# Substitutions in an antibody Fv against an ABM domain protein

The starting design is an antibody Fv modelled against an ABM domain-containing protein from Actinomycetes. It sits across a target strand, the loop leading into it and the neighbouring helices.

Target: MIAEHVDLTLRPGAGDELAEAFTEIRDLLLSAQGCLDASLSRSVDHDDTYLLRAVWDRLEDHTDVFATSDAGARVRELIQPLCADVPRVVHYEV

Starting design: VH: EVQLVQSGAEVKKPGESLKISCKGSGYKFNFSWIGWVRQMPGKGLEWMGIIELYFDVIRYSPSFQGQVTISADKSITTAYLQWSSLKASDTAMYYCARGDPEGPGYAFGLWGQGTLVTVSS VL: DIVMTQTPLSSPVTLGQPASISCRSSQSLLDSDGDNDLSWLQQRPGQPPRLLIYEASNRFSGVPDRFSGSGAGTDFTLKISRVEAEDVGVYYCMQNLQSPWTFGGGTKVEIK

A model of the two together, with the target as the first chain:
Amino acid sequence: MIAEHVDLTLRPGAGDELAEAFTEIRDLLLSAQGCLDASLSRSVDHDDTYLLRAVWDRLEDHTDVFATSDAGARVRELIQPLCADVPRVVHYEV
Amino acid sequence: EVQLVQSGAEVKKPGESLKISCKGSGYKFNFSWIGWVRQMPGKGLEWMGIIELYFDVIRYSPSFQGQVTISADKSITTAYLQWSSLKASDTAMYYCARGDPEGPGYAFGLWGQGTLVTVSS
Amino acid sequence: DIVMTQTPLSSPVTLGQPASISCRSSQSLLDSDGDNDLSWLQQRPGQPPRLLIYEASNRFSGVPDRFSGSGAGTDFTLKISRVEAEDVGVYYCMQNLQSPWTFGGGTKVEIK
């Protein structure tokens, strides 16, 4: 199992937009082959900072299948305009 | 082998356009950052901007915003730096570098060999 | 923008003697994971830069153990315990905490 961690620094005030978008983002992720969990957390230490976390059966389910899918494209479309800085995408064994 | 290979040296005249390339190989291109760094002759390093390749988020240094375009073609694992109209002051060495999530905390652990751009009348 | 200030600008060193390079940032480089987003780069004459140290103190793969980094927050140091001829070049600190990423002005290390 692989945990995908997306660290997001958003435009000031865009956190509400992310939270609204997360309903759709979560549904897209949980409907994807191999996606086992999806969550969104707000940082208590840094303003406008969020962690999007997804758990995948296999790394390739995220990197090769979801990333090239229409669902993956939709998730990126929802997140990209909210970003104030470049996201950090990291994968962990769990 | 994990590497970044840049396009060859360029000799241009002021007002001409230019697009230089940085091809990544041996790693998952779409889950990294490609940054562009300028080094004018005899000078230090200057960060020009960066592209995060999964979300396609681009950020420029304020000094380069509107002066260059950063882009990528993921199908051929290649990042680009582009000018619409070169100036003599654009004469410099240009490096691409990769921010790698798996190694050095997105520090620039991998560098291209550089592309020398000479702009003279 | 985070300003990175390096000292000294030039560091002539006798072979086998230590060198120490300071880098100060205009604000804390501590990220949300508790890491200092500070790197040290080396540029040998005629070569591209290479990574020496990341996250203030972690030696990158293939870097000799005579290179060490220390510091936290706003104050960072690169040390070379015994300078060798191959260590001649310019050393840069760099922050990757927030855009725009910024470099220090560089420190030239040379053999006297």

All structures and binding outcomes here are computer predictions, not measurements. Residues are numbered sequentially along each chain, without an antibody numbering scheme.

Heavy-chain CDR-H2 supplies much of the interface: its Y54 lies against the target's helices, while F55 nestles among target V6, R76, I79, P87 and V89. Target R88 meets both chains, touching heavy-chain W33 and Y106 and forming a salt bridge with light-chain D37. Each mutant is built from, and compared with, the best design so far, called the incumbent.

## Heavy-chain Y54->M and V57->N

This mutant is expected to be a far weaker binder, so the starting design stays. The Fv adopts a different pose. Position 54 leaves target H62, A67 and R76 for Q80, C83 and P87, formerly covered by V57, while N57 hydrogen-bonds to target R76 and the A67 backbone. One or both original side chains probably help set the loop's placement.

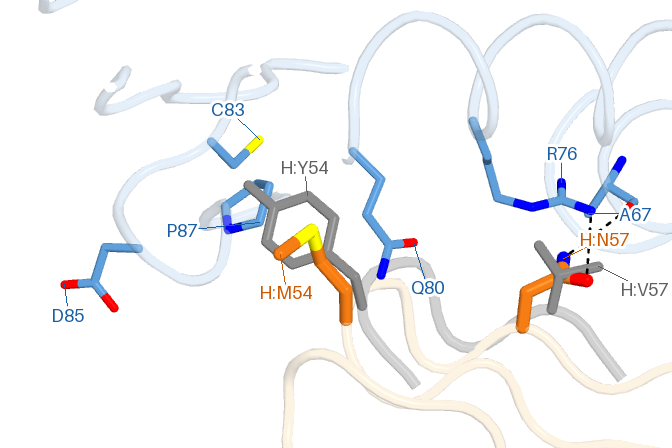
Heavy-chain Y54->M and V57->N near target A67, R76, Q80 and P87, with the old binder overlaid on the new pose, old side chains gray, new ones orange and target residues blue. In every panel, a dashed line is a polar contact in that particular model; the text goes by what most predictions agree on, which may be fewer bonds.

## Heavy-chain W33->Q

The calculation favors this substitution, and the mutant becomes the incumbent. Glutamine keeps tryptophan's hydrogen bond to the target P87 backbone but gives up its packing against V86 and R88. Heavy-chain I50 now reaches target V86. A slimmer hydrogen-bond donor may let neighbouring residues settle closer.

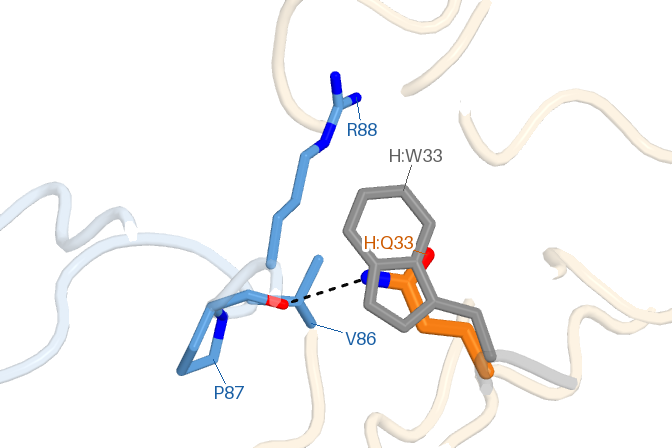
Heavy-chain W33->Q beside target V86, P87 and R88.

## Heavy-chain D56->N

Predicted binding is essentially unchanged, and the incumbent stays. The backbones of heavy-chain residues 55 and 56 lose their hydrogen bonds to target Q80, while heavy-chain Y54 gains one to target R76, perhaps in compensation.

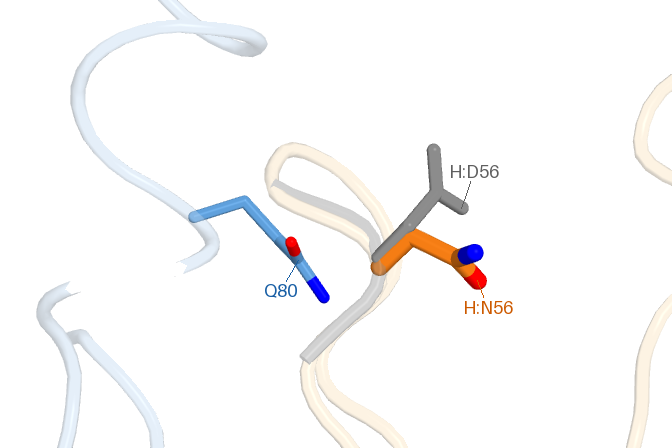
Heavy-chain D56->N beside target Q80.

## Heavy-chain F31->T and F55->Y

This pair is disfavored by the calculation and is dropped. T31 still touches target T63, and Y55 keeps phenylalanine's partners, though heavy-chain Y54 no longer packs against target R76. The added hydroxyl may suit the largely nonpolar pocket poorly, but its effect cannot be separated from the threonine's.

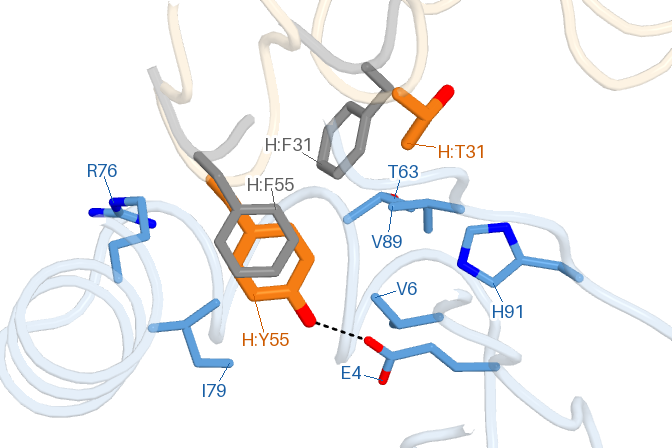
Heavy-chain F31->T and F55->Y with target V6, T63, R76, I79 and V89.

## Heavy-chain Y106->W and light-chain S32->V

The mutant is expected to be a stronger binder, and both substitutions carry forward. Tyrosine lay against target R88 and hydrogen-bonded to the V89 backbone. Tryptophan trades that bond for packing along R88, V89 and V90. Light-chain residue 32 touches target H46 either way, so the broader ring is the likelier, though unproven, cause.

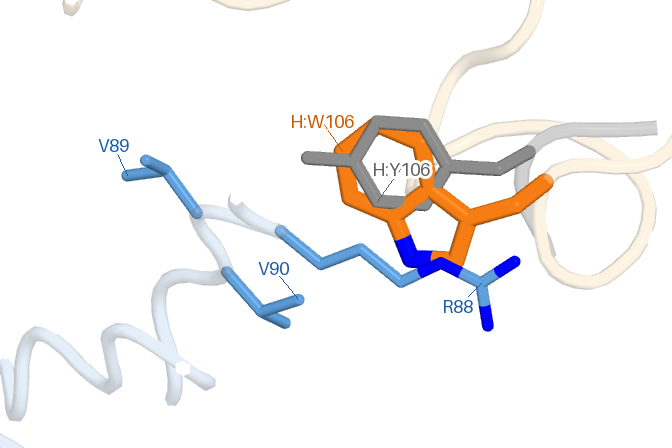
Heavy-chain Y106->W beside target R88, V89 and V90.

## Heavy-chain F55->M

A weaker binder is expected, so F55 stays. Methionine retains target R76, I79 and P87 and adds a backbone hydrogen bond to Q80, but misses V6 and V89. Heavy-chain Y54 shifts from target A67 and R76 toward E4, and heavy-chain D56 forms a salt bridge with R76. The new polar contacts apparently cannot replace a ring that fills the pocket.

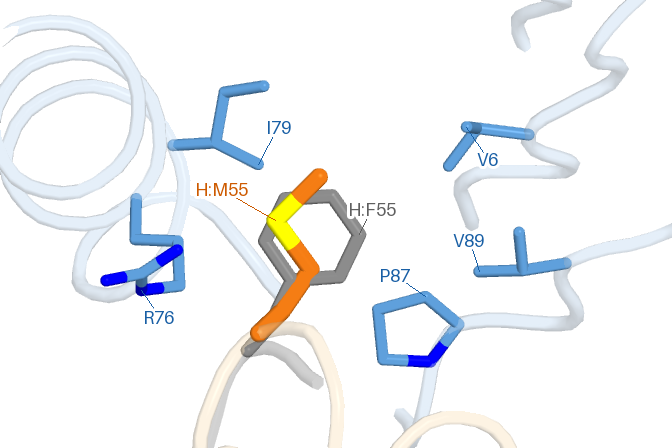
Heavy-chain F55->M among target V6, R76, I79, P87 and V89.

## Light-chain D33->N, N96->Y and W101->Y

Favored by the calculation, this mutant becomes the incumbent with all three substitutions. D33 placed a negative charge near target D7, whereas neutral N33 hydrogen-bonds to it. Y96 preserves a backbone hydrogen bond to target R88, and residue 101 only grazes the target before and after. Relief of repulsion is a plausible explanation, although no mutant isolates it.

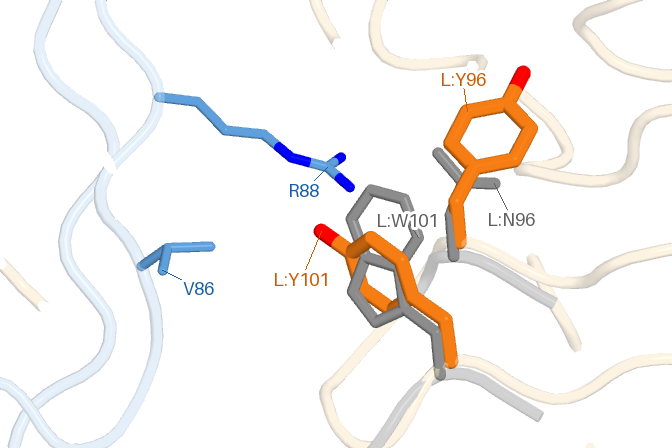
Light-chain N96->Y and W101->Y near target V86 and R88.

## Heavy-chain E52->D and W106->Y, light-chain V32->S

The calculation disfavors this combination, and the incumbent holds. D52 keeps glutamate's contacts with target V86 and P87. Y106 recovers its bond to the target V89 backbone but loses packing against V89 and V90, and S32 leaves target H46. Heavy-chain Y54 also loses its bond to target H62, and F55 its contact with target V89. Thinner coverage of the strand may contribute.

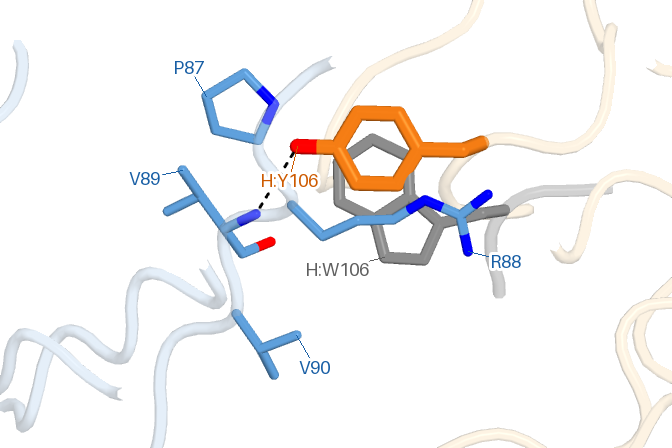
Heavy-chain W106->Y with target P87, R88, V89 and V90.

## Heavy-chain E52->Y and F55->E

This mutant is expected to be a much weaker binder and is discarded. It cannot be placed reliably on the target, so its contacts are unknown. A carboxylate in phenylalanine's nonpolar pocket would probably be costly, and tyrosine might crowd target V86 and P87, where E52 rested.

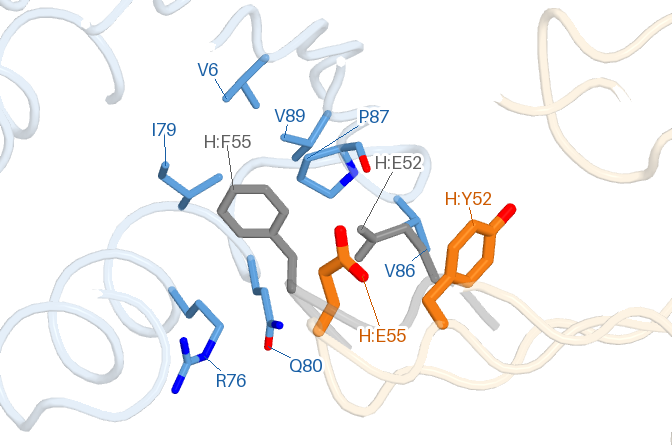
Heavy-chain E52->Y and F55->E with target V6, I79, V86, P87 and V89.

## Heavy-chain V57->Y and light-chain L97->E

The calculation has no clear preference, so neither substitution is kept. Y57 retains valine's partners and adds target D85, while heavy-chain I50 and R59 lose packing on that same loop. Heavy-chain F31 and Y54 gain contacts elsewhere, so gains and losses may cancel. Light-chain residue 97 stays at the fringe of target R88.

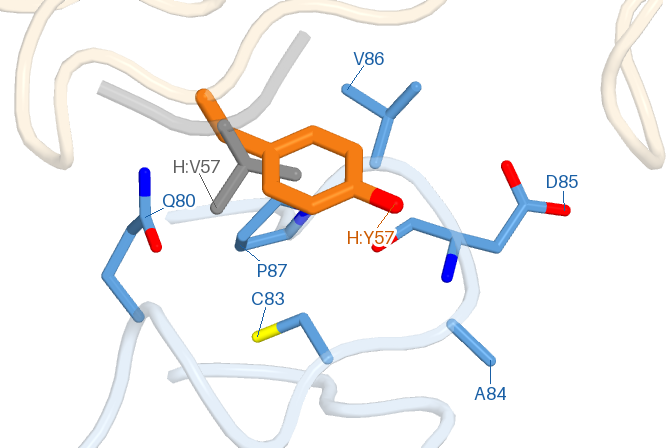
Heavy-chain V57->Y beside target Q80, C83, D85, V86 and P87.

## Heavy-chain D56->N and light-chain V32->P

This mutant is expected to bind about as well as the incumbent, which remains. N56 keeps the hydrogen bond to target Q80, made through the binder's backbone. P32 touches target T49 as well as H46, with no evident benefit.

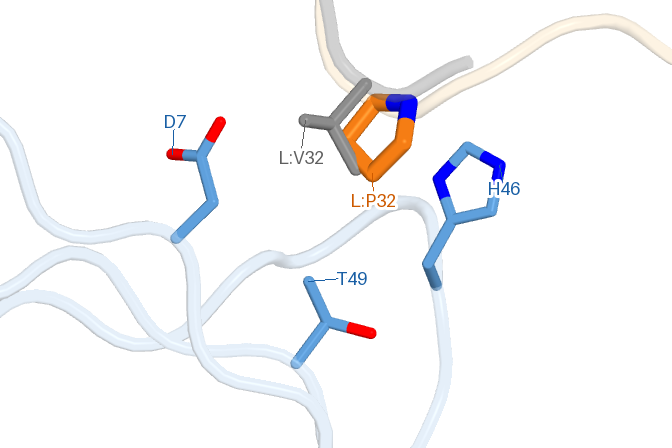
Light-chain V32->P near target D7, H46 and T49.

## Light-chain V32->S and S99->T

The pair is neither favored nor disfavored and is set aside. S32 still rests against target H46. T99 preserves serine's backbone and side-chain hydrogen bonds to target D85 and adds some packing, suggesting that either hydroxyl residue can serve here.

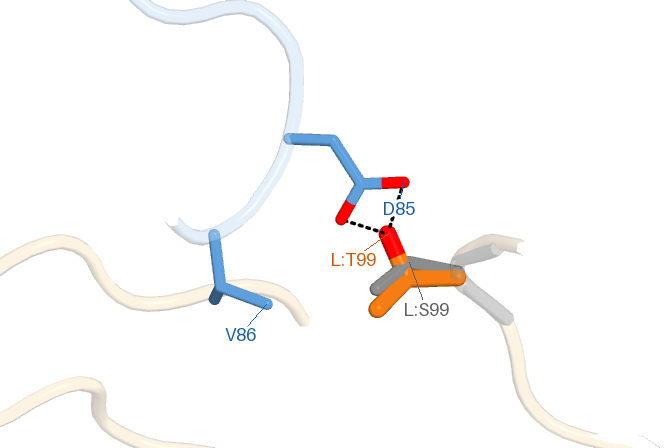
Light-chain S99->T beside target D85 and V86.

## Heavy-chain W106->Y, light-chain V32->S and Y96->I

The result is expected to be a weaker binder, leaving the incumbent in place. Y106 touches target R88 and V89 and bonds to the V89 backbone, but does not reach V90. I96 keeps the backbone bond to target R88, and S32 adds one to target H46. Since V32->S was tolerated alongside S99->T, suspicion falls on position 106 or 96.

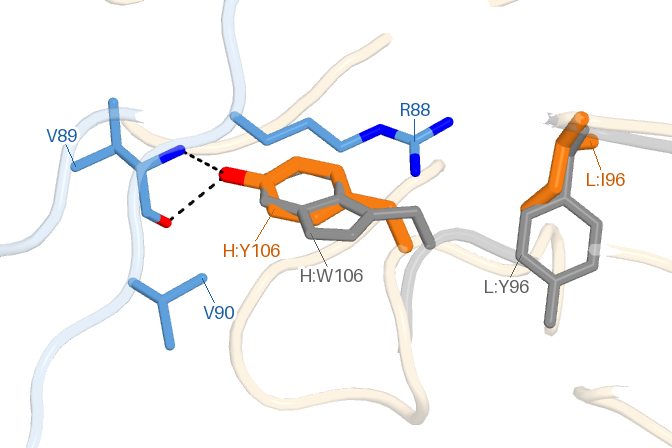
Heavy-chain W106->Y and light-chain Y96->I with target R88, V89 and V90.

## Heavy-chain E52->K and R59->Y

The calculation strongly disfavors this mutant, and it is dropped. No dependable pose emerges. In the incumbent, E52 lies against target V86 and P87, while R59 lies along target A84 and D85 and bonds to the A84 backbone. Reversing one charge and removing another may disrupt the hold on this loop.

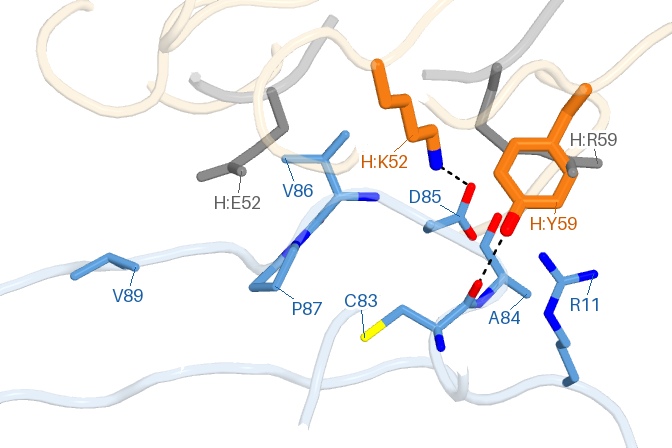
Heavy-chain E52->K and R59->Y with target A84, D85, V86 and P87.

## Heavy-chain P101->W and light-chain V32->N

Weaker binding is predicted, and the incumbent stays. Proline touched target V90, whereas tryptophan reaches H62, V89 and H91. N32 replaces packing against target H46 with a hydrogen bond. Heavy-chain Q33 loses its bond to target P87, and heavy-chain I50 leaves target V86, suggesting that the bulky ring may displace its neighbours.

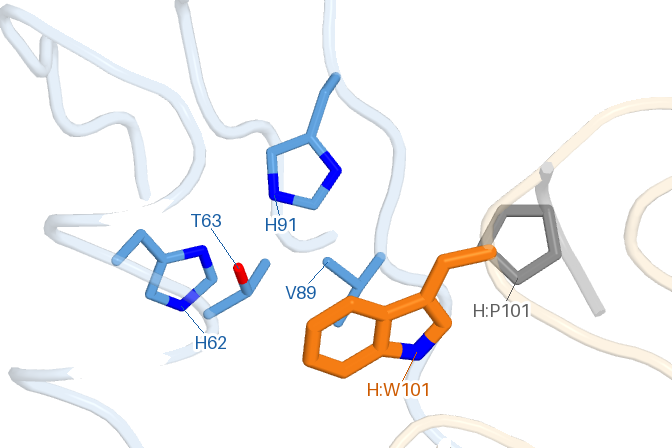
Heavy-chain P101->W near target H62, T63, V89 and H91, with the old binder overlaid on the new pose.

## The resulting design

The best design carries heavy-chain W33->Q and Y106->W with light-chain S32->V, D33->N, N96->Y and W101->Y. It is expected to be a far stronger binder than the start, and its interface is modelled with confidence.

Final design: VH: EVQLVQSGAEVKKPGESLKISCKGSGYKFNFSQIGWVRQMPGKGLEWMGIIELYFDVIRYSPSFQGQVTISADKSITTAYLQWSSLKASDTAMYYCARGDPEGPGWAFGLWGQGTLVTVSS VL: DIVMTQTPLSSPVTLGQPASISCRSSQSLLDVNGDNDLSWLQQRPGQPPRLLIYEASNRFSGVPDRFSGSGAGTDFTLKISRVEAEDVGVYYCMQYLQSPYTFGGGTKVEIK

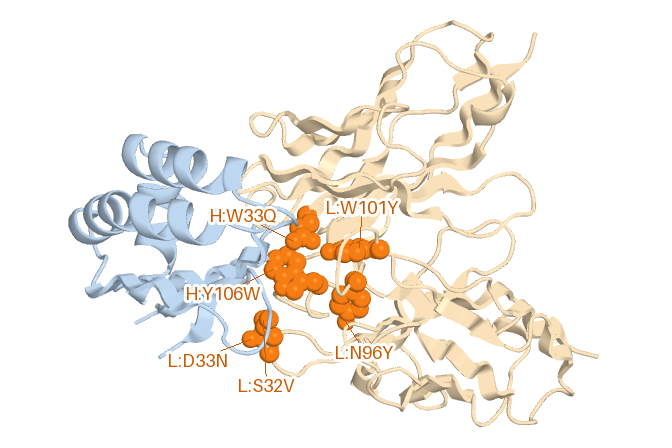
The final complex, with the target pale blue, the binder pale orange and side chains that differ from the start as orange spheres.

## What this target wants

The predictions favor nonpolar packing around the target's V86 to V90 stretch, supported by well-placed polar groups. On the heavy chain, the clearest evidence is for phenylalanine at 55, reaching target V6 and V89, and glutamine over tryptophan at 33, bonding to the target P87 backbone. Combined substitutions also point to a broad tryptophan ring at 106 and to retaining E52, Y54, R59 and compact P101.

On the light chain, the favored design offers neutral N33 to target D7, acidic D37 to target R88 and a hydroxyl at 99 to target D85. Light-chain 32 and 97 and heavy-chain 56 appear more tolerant.

The calculations argue against methionine at heavy-chain 55 and, less directly, against polar groups there, bulk at heavy-chain 101 and an acid facing target D7. The largest predicted losses all come from paired, nonconservative substitutions in CDR-H2.